Mutating a nanobody against an Actinomycetes DUF1905 protein

The starting design is a 118-residue nanobody (VHH) that finds no reliable modelled position on its target, a DUF1905 domain-containing protein from Actinomycetes. All structures and binding effects here come from computation rather than measurement.

Target: MEEKKFTAKLETTADDGAWTYITWPESAEFFGTRKSVKVAGTIDGQEFKTSFLPMGGGVHMLPVKAAILSAIDKKAGDTVEVHLKERL

Starting nanobody: EVQLVESGGGLVQAGGSLRLSCAASGSISGYLLSRWYRQAPGKQRELVASILGDDMITYVDSVKGRFTISRDNAENTLYLQMNSLKPEDTAVYYCWDILSGDIKEEYWGQGTQVTVSS

Predicted starting complex, target first:
Amino acid sequence: MEEKKFTAKLETTADDGAWTYITWPESAEFFGTRKSVKVAGTIDGQEFKTSFLPMGGGVHMLPVKAAILSAIDKKAGDTVEVHLKERL
Amino acid sequence: EVQLVESGGGLVQAGGSLRLSCAASGSISGYLLSRWYRQAPGKQRELVASILGDDMITYVDSVKGRFTISRDNAENTLYLQMNSLKPEDTAVYYCWDILSGDIKEEYWGQGTQVTVSS
Repeated sequence: MEEKKFTAKLETTADDGAWTYITWPESAEFFGTRKSVKVAGTIDGQEFKTSFLPMGGGVHMLPVKAAILSAIDKKAGDTVEVHLKERL
Repeated sequence: EVQLVESGGGLVQAGGSLRLSCAASGSISGYLLSRWYRQAPGKQRELVASILGDDMITYVDSVKGRFTISRDNAENTLYLQMNSLKPEDTAVYYCWDILSGDIKEEYWGQGTQVTVSS
């Protein structure tokens, strides 16, 4: 997989299972699949390994752990830089 | 047509263990969000555990350290490992999923009874 950088806005849900995520509209075209894709990379320089989860319509969402949000001091509504380094 | 099928419930003594399974049938592209809920007699349904992605997991405080939610994406099956069971855990347990793909629709299992005797 070629490396990729893009910016995205942190989003959240407002329910009892709330979580923070980003979406990537070009994701299915980039990955060549509409299934989950496990990746490694950085969010604002913080390392992560997790999966892009398909939402339908060729879009994936990437959940962002609380530890990463704390490390970069950001929350929903803020913009982050995503650097995808490898597909696992 | 996607259906959720629960199994693994039953009667167990306090301190015992049960493993609940929730298998998704039909053709799915994957999971977006999975949860276990429970409803005790005379009470409202409450969230027990949820899993988003590979490792974004939450539990209600009363089960933390005793219950483990997991998902096998190859088998399209959600699990709840319940250890150190207490009479207070007696309830009907429901699996709940939002499956990924072209439609964001929630699916409920029919429920499986868990009874913990003192």

Numbering runs sequentially along each chain, not by an antibody scheme. Mutations are always in the nanobody, and each design is compared with the template, the best design so far.

One would expect the design with R35S, D54N and G101T, one mutation in each CDR, to bind more weakly than the start. Two charges go and a flexible glycine becomes β-branched, but neither version docks convincingly, so contacts cannot explain the drop.

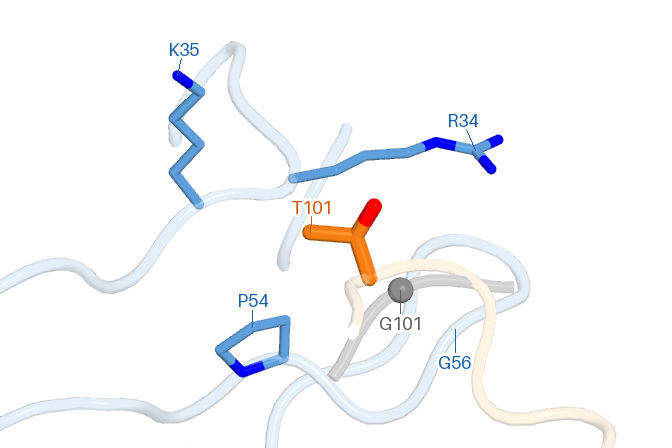
G101T near target R34, K35, P54 and G56, with the old side chain gray, the new one orange and target residues blue. The close-ups each come from a single predicted structure, whose polar contacts are dashed; some don't hold up in repeat predictions, and the text doesn't count them.

If we introduce T58K in CDR2, the prediction is tighter binding. A credible pose appears, with K58 hydrogen bonding to the backbone of target A18 and lying against target W19. Lysine probably suits this spot because its long hydrocarbon stem can cover a ring while its amine reaches a carbonyl. This becomes the template.

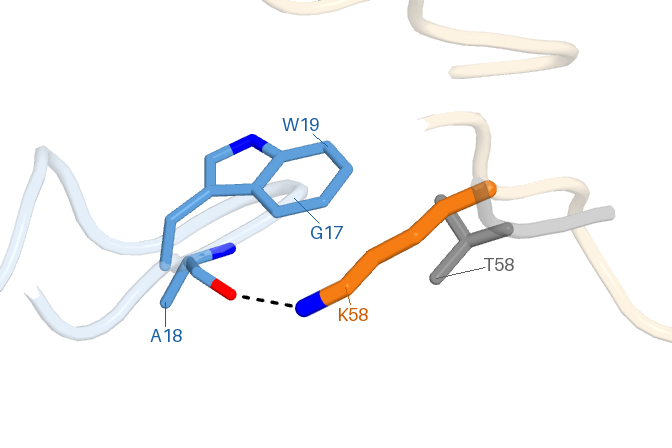
T58K beside target G17, A18 and W19.

Taken alone, S100A in CDR3 is predicted to bind about as tightly as the template. Serine and alanine both just graze target P54, so the hydroxyl seems to add little at this stage. The template keeps serine.

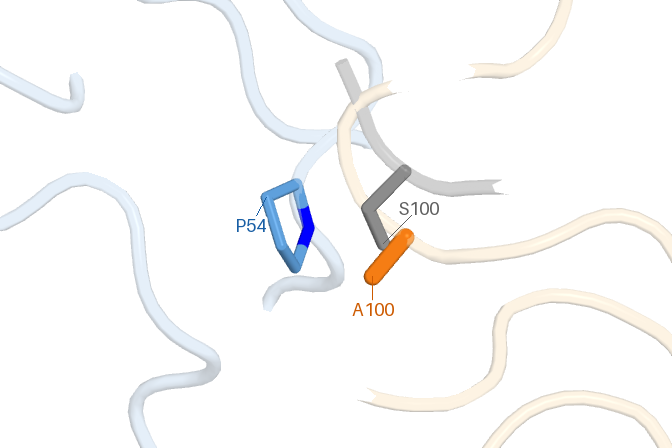
S100A beside target P54.

The computed consequence of G30S in CDR1 is stronger binding. The glycine has no lasting contact, whereas serine rests against target P54. CDR3 engages too: S100 gains a hydrogen bond to the backbone of target G56, and D102 pairs backbone to backbone with target G57. Serine may help by steadying the loops, and it joins the template.

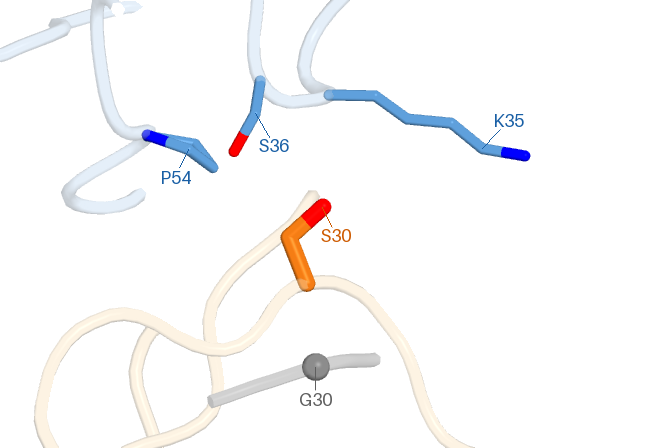
G30S with target K35, S36 and P54.

According to the prediction, L33I, M56L, I57Q and S100F together make the nanobody far worse at holding the target. L56 still covers target W19 and P63 but loses methionine's contact with K65. F100 touches target M55 but cannot make serine's side-chain hydrogen bonds. The pose shifts, S30 leaves target P54, and D102 loses its links to target R34 and G57. Bulk at 100 is a plausible culprit, though it is not isolated.

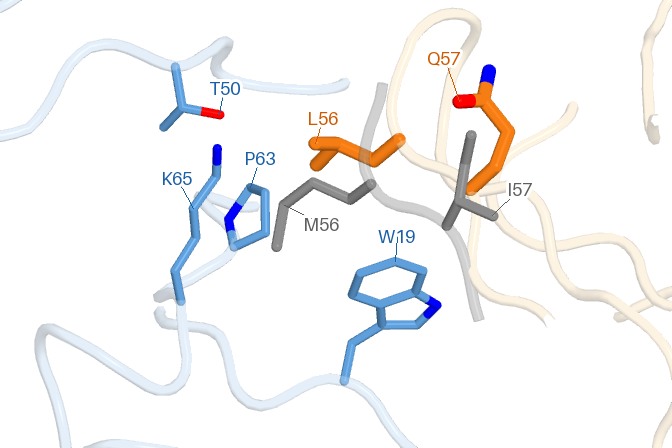
M56L and I57Q with target W19, T50, P63 and K65.

With S30K, L52Y, S100D and G101R, predicted binding goes down sharply, and no dependable pose remains. In the template, L52 nestles among target W19, L53, M61 and P63, a hydrophobic patch where tyrosine may be too large and polar. The other mutations put charges near target P54 and G56, so any of them could share the blame.

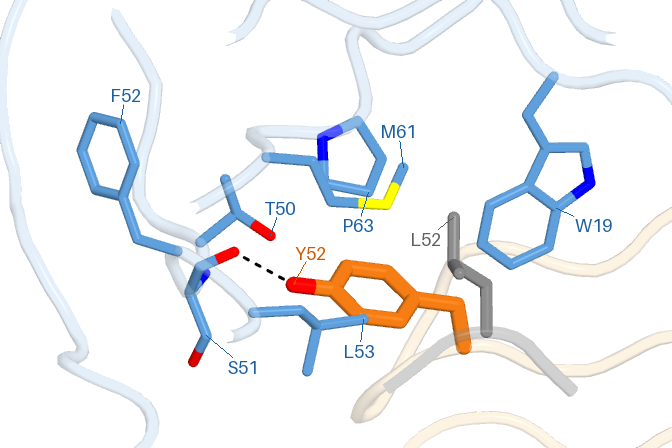
L52Y with target W19, T50, S51, F52, L53, M61 and P63.

One would expect the S30G, M56L and S100Y design to bind much more weakly than the template. The model can no longer place it. It undoes the helpful serine at 30 and again puts an aromatic ring at 100, where serine fits closely against target P54 and M55.

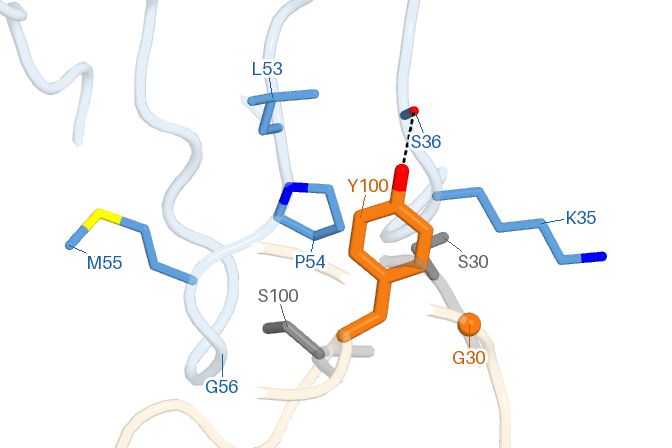
S100Y and S30G with target K35, S36, L53, P54, M55 and G56.

If we introduce L52R, S100P and D102I, the model gives far looser binding and no settled pose. Arginine brings a charge to the hydrophobic patch, proline constrains CDR3, and isoleucine cannot keep D102's salt bridge to target R34. Each is a reasonable suspect.

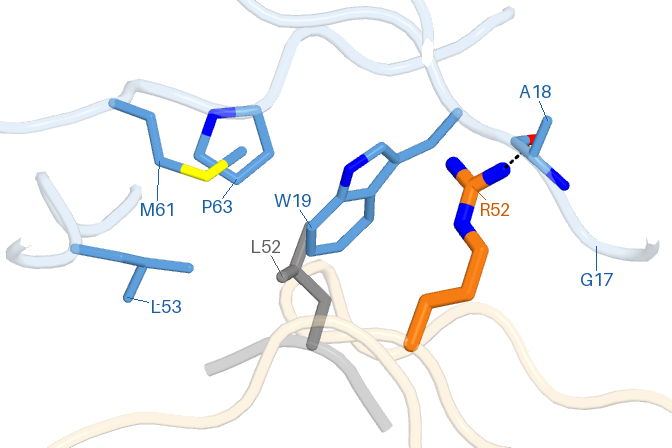
L52R with target G17, A18, W19, L53, M61 and P63.

On its own, I103G in CDR3 is predicted to bind much less tightly than the template. The isoleucine only brushes target G56, yet with glycine the S30 contact with target P54 disappears, as do the hydrogen bonds from S100 to target G56 and D102 to target G57. In this template, I103 may be supporting the loop's shape.

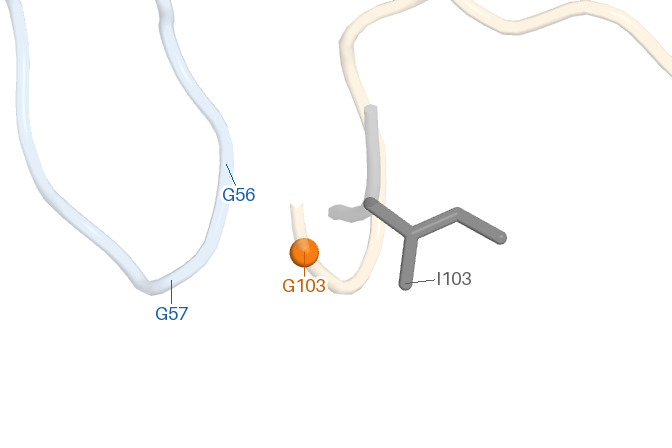
I103G near target G56 and G57.

The predicted consequence of M56L, L99I, S100A and K104L is stronger binding. L56 keeps target W19 and P63 while giving up K65, and position 99 stays out of contact. A100 loses serine's hydrogen bonds but still meets target M55, as does L104 in place of lysine. Nanobody S50 gains contact with target W19, while S30 leaves target P54. A more hydrophobic surface around M55 could explain the gain, though no single mutation can be credited. All four enter the template, including M56L, previously seen only in losing combinations.

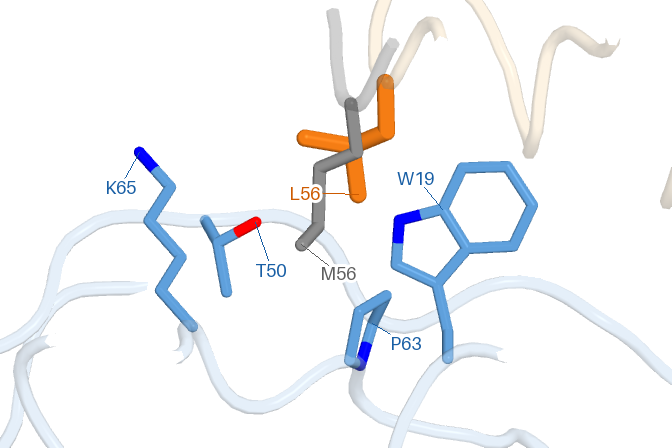
M56L with target W19, T50, P63 and K65.

According to the prediction, L32V, L56G, G101A and D102E leave the nanobody much worse at holding the target, with no clear docking position. Valine shortens the side chain lying on target L53 and M61, and glycine removes the one covering target W19 and P63. Lost hydrophobic contact is a likely cause, although the CDR3 mutations may also disturb the pairing with target G57.

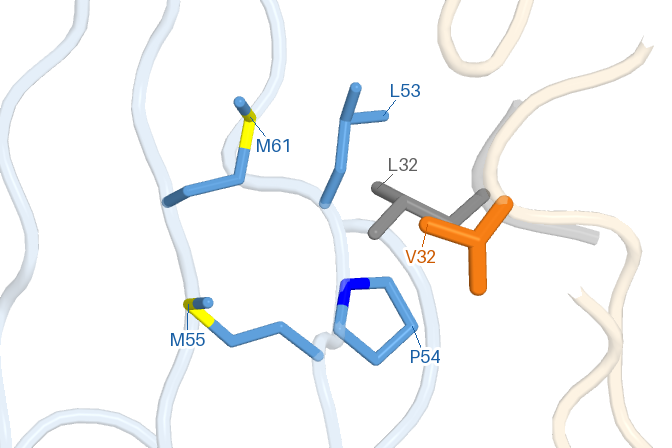
L32V, laid onto the earlier design's pose, with target L53, P54, M55 and M61.

With I98L, I103G and E106S, all in CDR3, predicted binding goes up. Positions 98 and 106 make no lasting contact before or after, and G103 only skims target M55, G56 and G57, so the contacts explain little. The same I103G is costly alone in the earlier template, which suggests its effect depends on the surrounding loop. All three are carried forward.

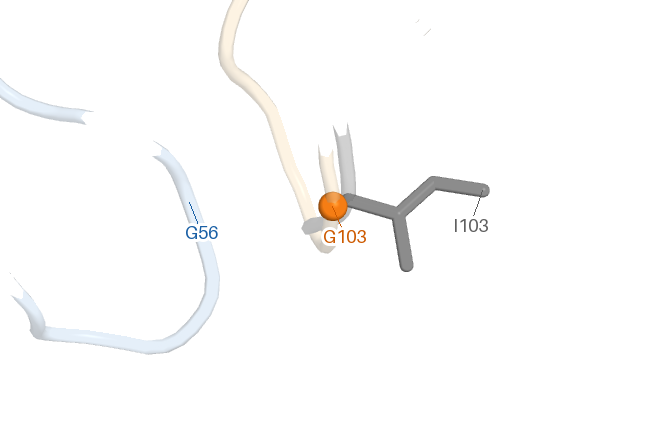
I103G beside target G56.

One would expect the I57T, A100S, D102G and E105T design to bind more weakly than the template. Position 57 still grazes target W19, and 105 stays clear. S100 adds a hydrogen bond to the backbone of target P54, and G102 keeps the pairing with target G57, which needs no side chain. However, L32 loses contact with target M55, and that packing may matter more than the added bond.

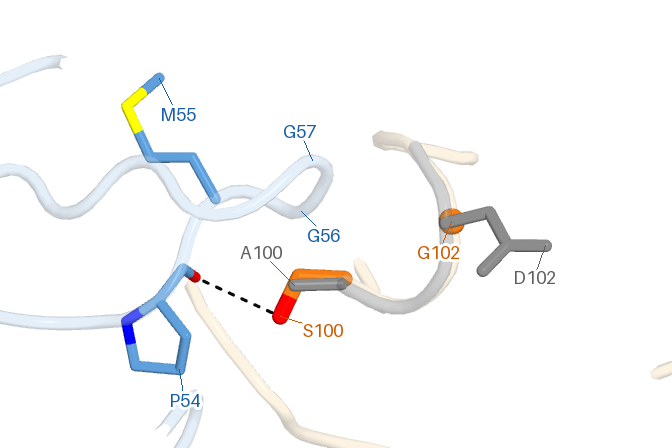
A100S and D102G with target P54, M55, G56 and G57.

If we introduce L32F, K58R and L104V, the prediction is far looser binding, without a trustworthy pose. These look conservative, but each alters a contact residue: L32 on target L53, M55 and M61, K58 on target A18 and W19, and L104 on target M55. Shape probably matters here as well as chemical class.

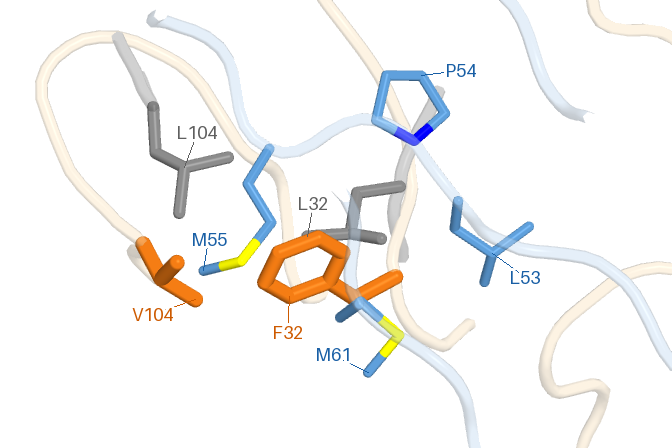
L32F and L104V with target L53, P54, M55 and M61.

Taken together, L52M, A100S, G101L and G103V are predicted to bind much less tightly than the template. M52 keeps leucine's partners, S100 hydrogen bonds to the backbone of target G56, and S30 and L56 regain target P54 and K65, respectively. But L101 loses glycine's light touch on target G56 and G57, V103 grazes only target M55, and L32 again comes off M55. Larger residues in place of the glycines may keep CDR3 from lying close.

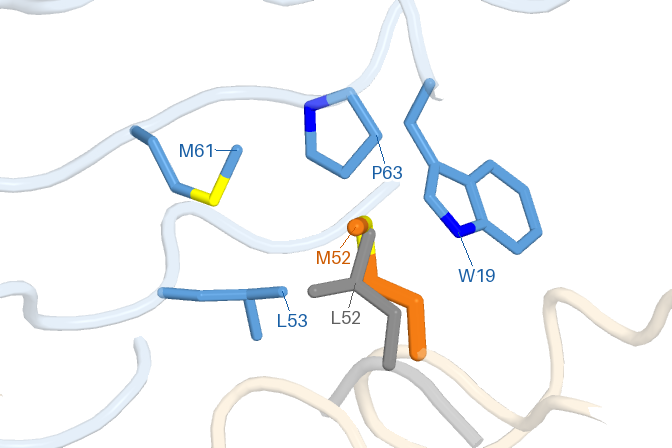
L52M with target W19, L53, M61 and P63.

The computed consequence of G53R in CDR2 is greatly weakened binding, and the pose becomes uncertain. The glycine sits next to nanobody L52 and lightly touches target L53. As this is the only mutation, the position probably lacks room for arginine or needs glycine's backbone freedom.

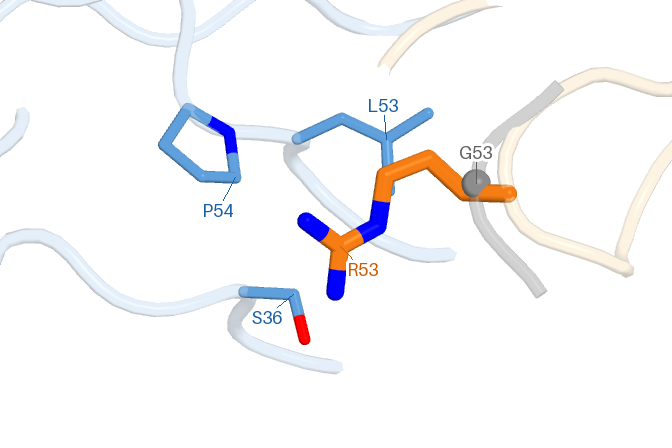
G53R with target S36, L53 and P54.

The best design overall is the template completed by I98L, I103G and E106S, which also carries G30S, M56L, T58K, L99I, S100A and K104L. Its predicted binding is far better than the start's, though the modelled interface is only moderately certain.

Final nanobody: EVQLVESGGGLVQAGGSLRLSCAASGSISSYLLSRWYRQAPGKQRELVASILGDDLIKYVDSVKGRFTISRDNAENTLYLQMNSLKPEDTAVYYCWDLIAGDGLESYWGQGTQVTVSS

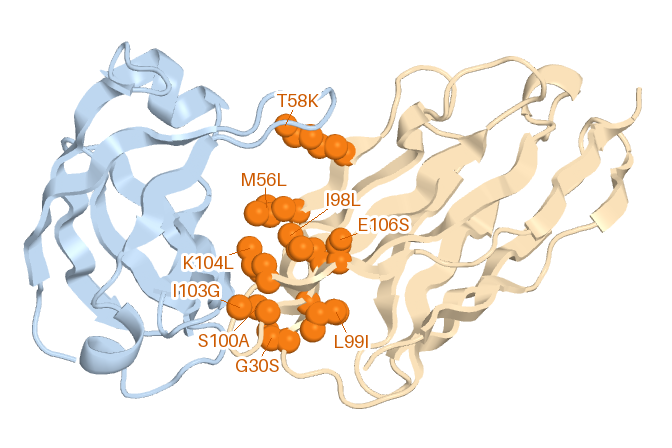
The final complex, with the target pale blue, the nanobody pale orange and side chains that differ from the start as orange spheres.

The predictions favor medium-sized aliphatic side chains over the target's hydrophobic patch of W19, L53, M55, M61 and P63. Nanobody L52 spans much of it, L32 covers L53, M55 and M61, L56 covers W19 and P63, and A100 and L104 meet M55. Polar contacts complete the interface: K58 reaches the backbone of target A18 while lying on W19, R35 forms a salt bridge with target D15, and the backbone of D102 pairs with target G57.

The best-supported choices are lysine at 58, serine at 30 and glycine rather than arginine at 53, since each is tested alone. Combined mutations suggest keeping 100 and 101 small, avoiding charged or aromatic residues at 52, and not resizing L32 or stripping the side chain from 56. Glycine at 103 is favored only in the later loop context, and extra hydrogen bonds that come with lost packing on target M55 do not improve predicted binding.